# Editing a minibinder against an FMN reductase-like protein

The target is an NADPH-dependent FMN reductase-like domain-containing protein from Rhodobacterales.

Target sequence: MSKLLFFAGSSRKESVNSKLAQSAAELGQSFEPGRISVTLVDLADFDAPNVDGASATTSEVPEQVIKFRELLRAHDGFFIGSDEYTGAYSSILRNLIGWLVLTSGPDDTAFKSKPVAICGASSRGVGSVRGHPALQQLFVTLGANVISQHIRLGTGASAFQQDGKLTESVKRQLLDNAIPKLLSAVG

Starting binder: PSSPDSLEDALEYFEKRSEEFRRFLKKEGHNSEVSRAYLRFILFGDREAGRELRRRFEEWRRSQ

Predicted complex (target, then binder):
Amino acid sequence: MSKLLFFAGSSRKESVNSKLAQSAAELGQSFEPGRISVTLVDLADFDAPNVDGASATTSEVPEQVIKFRELLRAHDGFFIGSDEYTGAYSSILRNLIGWLVLTSGPDDTAFKSKPVAICGASSRGVGSVRGHPALQQLFVTLGANVISQHIRLGTGASAFQQDGKLTESVKRQLLDNAIPKLLSAVG
Amino acid sequence: PSSPDSLEDALEYFEKRSEEFRRFLKKEGHNSEVSRAYLRFILFGDREAGRELRRRFEEWRRSQ
């Protein structure tokens, strides 16, 4: 059974990227029941002290980092919901990856040689291009097999229905690209 | 004028040249000294790594 981990690149629970990760997890769980195990996490649960460049040692690894590292290592592939405009990576995600690189080295992160789907949706057209490429470059540099998808919203269209769920258009776009590609890559 | 060594100025330098920089990183590979410097710079704000990265990148650009 292939294990997939889903999370947003940002800690904001009601953001587009959080809802995108949630919807993708629901779609992945339904796609091939019994073959795929899906876990959805909130990066806020792993918020750890900042790993700035002044902290040169690994003698005191935060418990949150240990838990996050173990969670990553237990999974075969990943889905990251990213806000194309502002959420290339959050300060929490950058900090956690910094800890992983510091404590395990850049070649022994949980992402090397594993599929990582990076999927962003934007209600704004122009500014989103820089955010997505930056996150993609980080994971390519970590050695991941990156799968990228841009979710297209209509001009002025909301990504959300009245009930707060992502629209059927967004769900269809995920099912046409990132979800099947990720599931194929793990399995 | 902005300090040439400020973290913000260093980040902006690479961002303005992002397509060319991505080609450079791809050429160097994910387990190179350049890729390690990139990770130290981006993840830790390591200013020395950022300066070394810029030096190597500019050298590569001149050889194109």

Every structure and outcome here comes from computational prediction, not from an assay.

Q: What do N31A+Y38R do to the starting binder, our first baseline?

A: They are predicted to be strongly deleterious. In the baseline, the binder's loop residue Asn31 hydrogen-bonds to target Asp107, and its Tyr38, on helix 2, rests against target Gln137 and Thr141. The edits remove an amide and trade an aromatic ring for a flexible, charged side chain. Either could hurt, but the candidate cannot be placed reliably on the target, so its contacts are unknown.

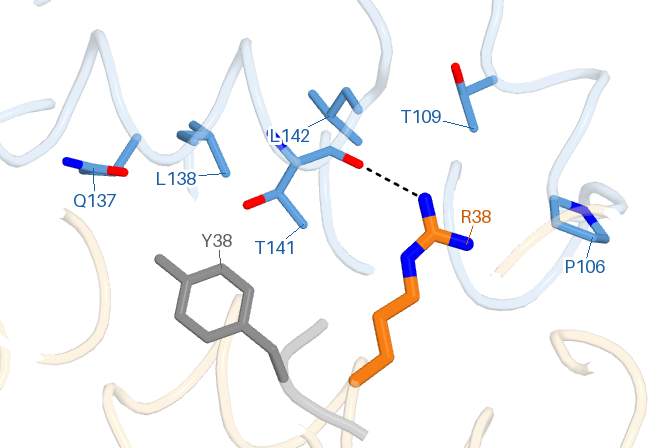
Y38R near target Gln137, Leu138 and Thr141, with the old side chain gray, the new one orange and target residues blue. The close-ups each come from a single predicted structure, whose polar contacts are dashed; the text goes by what most predictions agree on, which may be fewer bonds.

Q: How does R22L+V34A+L39Q fare?

A: This candidate is predicted to be strongly beneficial and becomes the baseline. On binder helix 1, Arg22 only grazes the target, whereas Leu22 settles against target Gln136, Gln137 and Val140. On helix 2, Gln39 gives up leucine's contact with target Leu142 but reaches Val101 and hydrogen-bonds to both the backbone and side chain of Thr141. Binder position 34 has no lasting contact before or after. Elsewhere, binder Phe14 and Ser18 gain hydrogen bonds to target Gln137, the former through the backbone, suggesting that helix 1 sits more snugly.

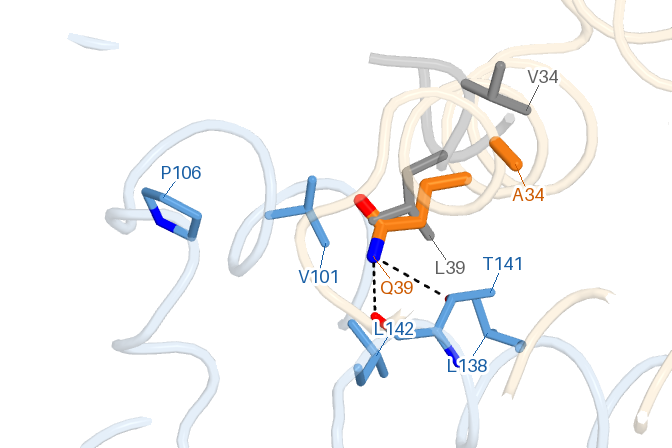
L39Q and V34A, with target Val101, Thr141 and Leu142.

Q: What happens with L11M+S18I+N31D?

A: The prediction is strongly deleterious. Binder Ile18 touches target Pro133 and Gln137 but lacks serine's hydrogen-bonding hydroxyl. In the binder loop, Asp31 loses the hydrogen bond to target Asp107, plausibly because the two negative charges repel. A new salt bridge from binder Arg36 to that aspartate apparently cannot compensate. Binder position 11 stays off the interface.

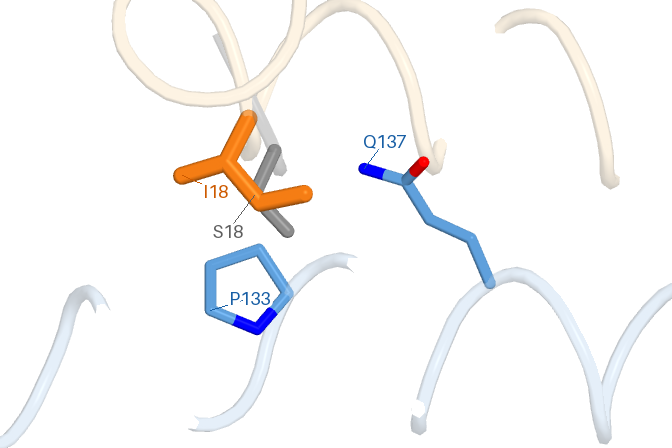
S18I, with target Pro133 and Gln137.

Q: What about L22R+Q39L, which restore two starting residues?

A: Together they are predicted to be strongly deleterious. Binder Arg22 only skims the surface that leucine covers, and Leu39 cannot make glutamine's hydrogen bonds to target Thr141. Since V34A is still present, it cannot explain the earlier gain alone. Binder position 22, position 39 or both must contribute.

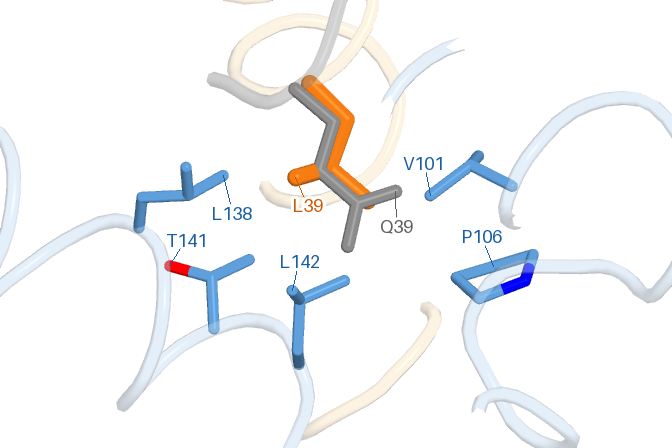
Q39L, with target Val101, Pro106, Thr141 and Leu142.

Q: How does the baseline respond to F14Q+S18Y?

A: These helix 1 edits are predicted to be deleterious. Binder Gln14 makes no lasting contact, while Tyr18 lies against target Pro133 and hydrogen-bonds to Gln136. Both binder positions lose their hydrogen bonds to target Gln137, and the larger ring's new contacts seem a poor exchange.

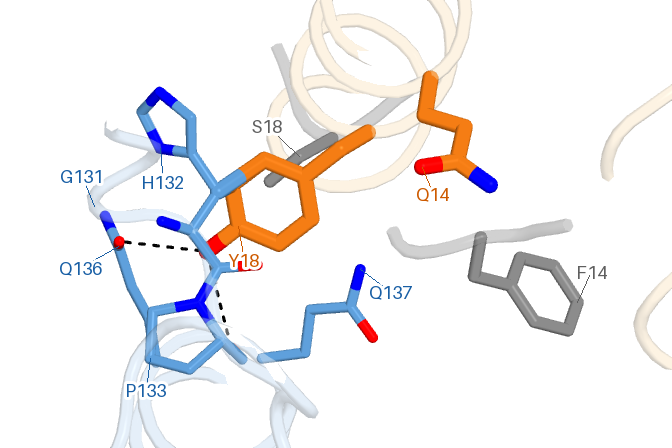
S18Y and F14Q, with target Pro133, Gln136 and Gln137.

Q: What comes of Q39M+I42M+L43I on helix 2?

A: The set is predicted to be neutral, so the baseline stays. Binder Met39 replaces the hydrogen bonds to target Thr141 with packing against Thr141 and Leu142. Binder Met42 and Ile43 only brush the target, whereas Ile42 meets target Leu138 and Leu43 covers a patch including target Ile97, Gly98 and Val101. The contacts do not explain why these losses cost so little, but the hydrogen bonds of binder Gln39 appear dispensable in this combination.

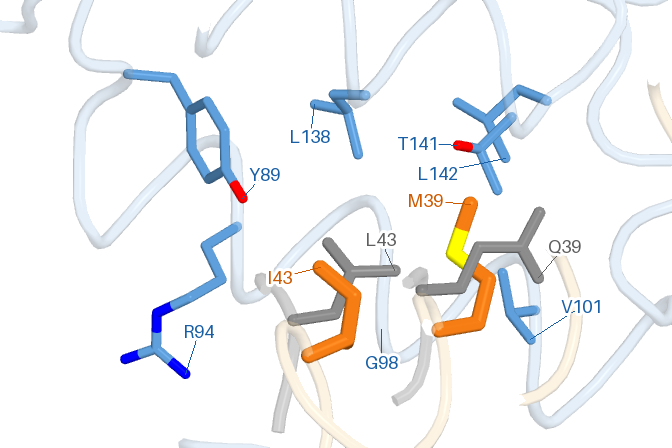
L43I and Q39M, with target Gly98, Val101, Leu138 and Thr141.

Q: What is the effect of S18Y+H30F?

A: It is predicted to be strongly deleterious. Binder Tyr18 again hydrogen-bonds to target Gln136 instead of Gln137. In the binder loop, Phe30 adds contacts with target Thr109 and Leu142 but cannot keep histidine's hydrogen bond to Asp107. As with N31D, losing a polar link to that aspartate may be part of the cost.

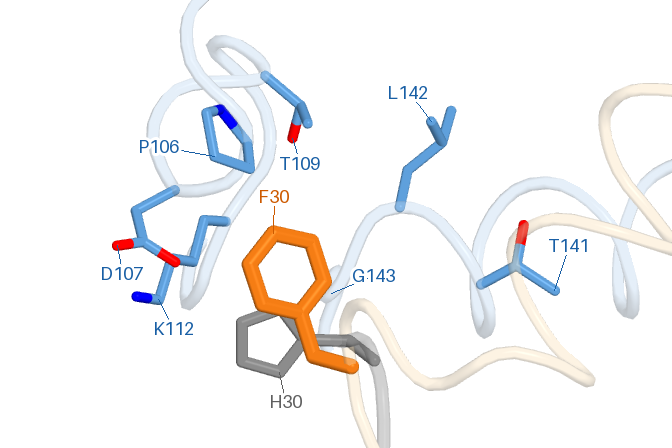
H30F, with target Asp107, Thr109, Lys112 and Leu142.

Q: Where does E8A+L22S lead?

A: The pair is predicted to be deleterious. Binder position 8 has no stable contact either way, which points toward position 22. Ser22 hydrogen-bonds to target Gln137 but is probably too small and polar to replace leucine's packing across Gln136, Gln137 and Val140. Binder Phe14 and Ser18 also lose their hydrogen bonds.

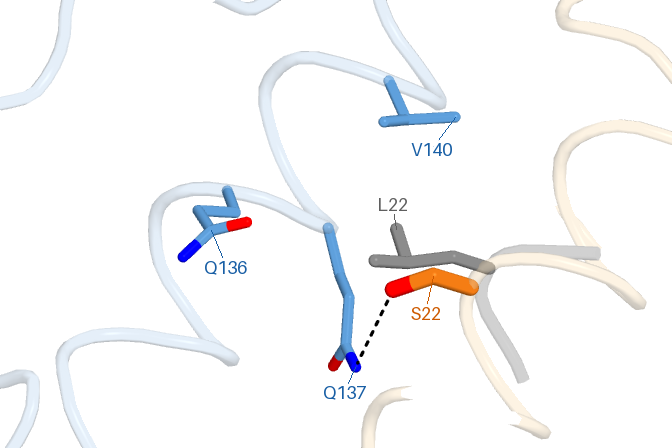
L22S, with target Gln136, Gln137 and Val140.

Q: How does E15D+L25N compare with the baseline?

A: It comes out as deleterious in the prediction. Binder Asp15, one carbon shorter than glutamate, still touches target Pro133 but loses a hydrogen bond to the Gly131 backbone. Further along helix 1, Asn25 exchanges leucine's packing against target Gln137 and Thr141 for a hydrogen bond to Gln137. Shorter reach and less nonpolar surface could both matter.

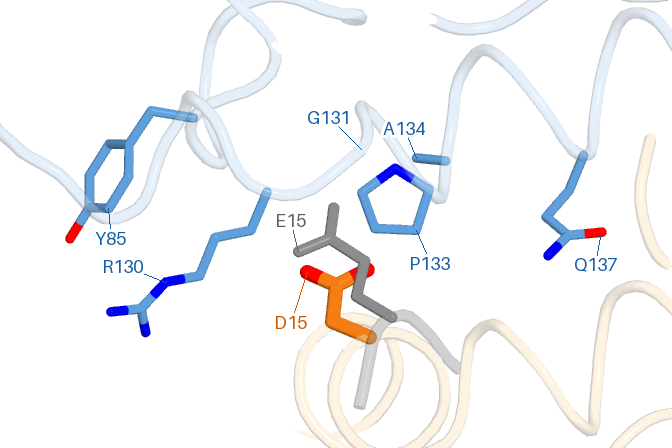
E15D, with target Arg130, Gly131 and Pro133.

Q: What do L7W+E8Q+K26I change?

A: They are predicted to be neutral and are not kept. Binder positions 7 and 8 remain off the interface, and Ile26 touches target Val140 more lightly than lysine does. Binder Phe14 and Ser18 lose their hydrogen bonds to target Gln137 here too, so that loss need not sink a candidate.

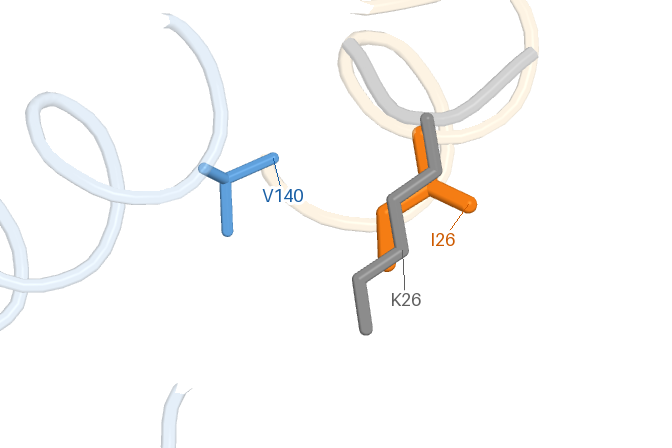
K26I, with target Val140.

Q: How does F14W+F21W+L22A turn out?

A: A strongly deleterious effect is predicted. Neither tryptophan adds a partner: binder Trp14 has no lasting contact, and Trp21 meets target Gln137 as phenylalanine does. Binder Ala22 hardly reaches the target, Lys26 leaves target Val140, and Ser18 and Tyr38 lose hydrogen bonds to target Gln137. Shrinking one side chain while enlarging its neighbour may unseat helix 1.

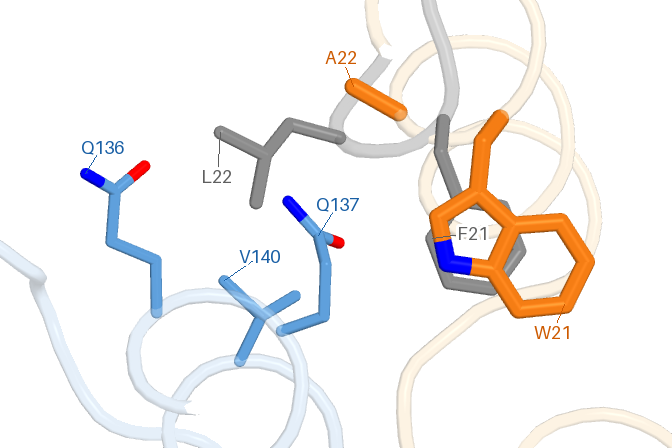
L22A and F21W, with target Gln136, Gln137 and Val140.

Q: What follows from E15Q+L22F?

A: This candidate is predicted to be deleterious. Binder Gln15 loses the hydrogen bond to target Gly131 and only grazes Arg130. Binder Phe22 keeps target Gln136 and Val140 but loses Gln137, suggesting that a flat ring fits this spot less well than branched leucine.

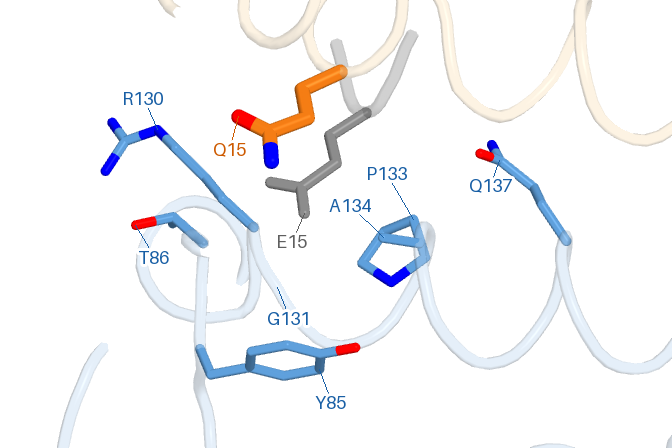
E15Q, with target Arg130, Gly131 and Pro133.

Q: And E15D+L22F?

A: That pairing is also predicted to be deleterious. Binder Phe22 behaves as before, while Asp15 retains the negative charge yet misses target Gly131. That bond seems to need both glutamate's length and its carboxylate, although the shared L22F edit could account for both outcomes.

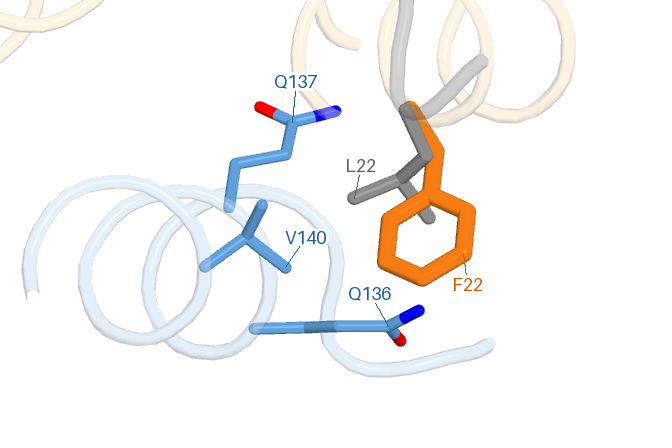
L22F, with target Gln136, Gln137 and Val140.

Q: What happens with F21L+Y38F?

A: The edits are predicted to be beneficial, giving a new baseline. Binder Leu21 keeps the contact with target Gln137 using a smaller side chain. Binder Phe38 loses tyrosine's hydrogen bond but still lies against target Gln137, Leu138 and Thr141. Elsewhere, binder Ser18 gains a backbone hydrogen bond with target Gln137 as Phe14 loses one, while binder Glu15 and Leu22 slip off target Pro133 and Val140, respectively. Less bulk around target Gln137 may improve the fit, but the contacts give no clear explanation.

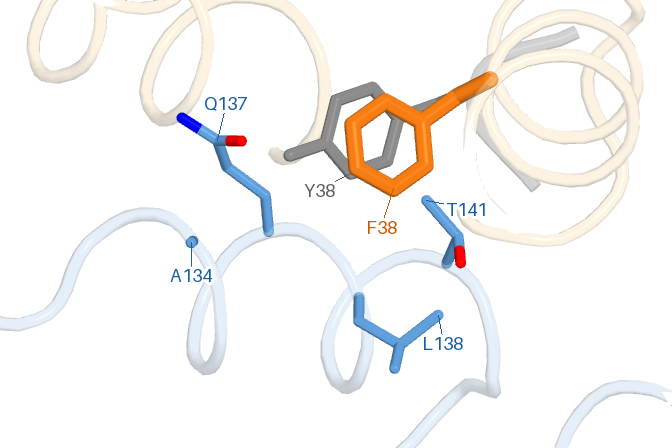
Y38F, with target Gln137, Leu138 and Thr141.

Q: How does S18Q+L21Q fare?

A: It is predicted to be deleterious. Binder Gln18 still touches target Pro133 but loses the backbone hydrogen bond with Gln137. Binder Gln21 keeps leucine's contact with target Gln137. Long, flexible polar side chains may suit this closely packed spot poorly.

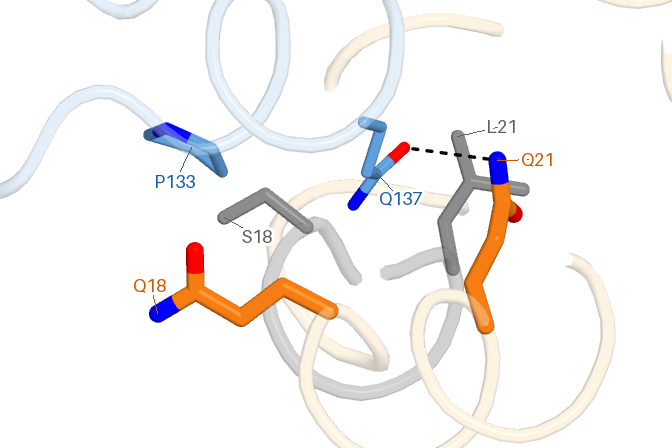
S18Q and L21Q, with target Pro133 and Gln137.

The best design overall carries F21L+R22L+V34A+Y38F+L39Q, a combination predicted to be strongly beneficial relative to the start, with a confidently modelled interface.

Final binder: PSSPDSLEDALEYFEKRSEELLRFLKKEGHNSEASRAFQRFILFGDREAGRELRRRFEEWRRSQ

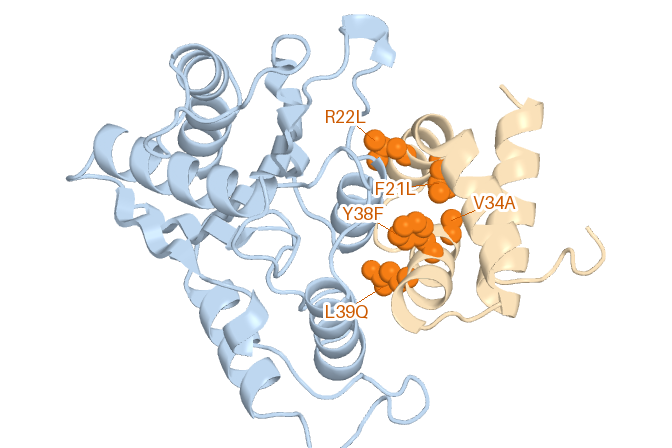
The final complex, with the target pale blue, the binder pale orange and side chains that differ from the start as orange spheres.

The predictions favor a binder that covers the target helix around Gln137 and Thr141 with mostly nonpolar side chains. On binder helix 1, that means leucines at 21, 22 and 25 beside a small serine at 18. On helix 2, it means an aromatic ring at 38 and glutamine at 39 to hydrogen-bond with target Thr141, though methionine is tolerated there in one combination. Binder Ile42, Leu43 and Phe44 extend the hydrophobic face toward target Tyr89, Val101 and Val51, while a polar loop with His30 and Asn31 suits the region around target Asp107.

The predictions disfavor candidates with larger residues at binder position 18, with Arg, Ser, Ala or Phe at 22, or with polar replacements at 21 and 25. The same goes for those that replace binder Glu15, put arginine at 38 or remove the loop's hydrogen-bond donors. Because every candidate combines edits, these preferences are inferences from patterns, not isolated effects.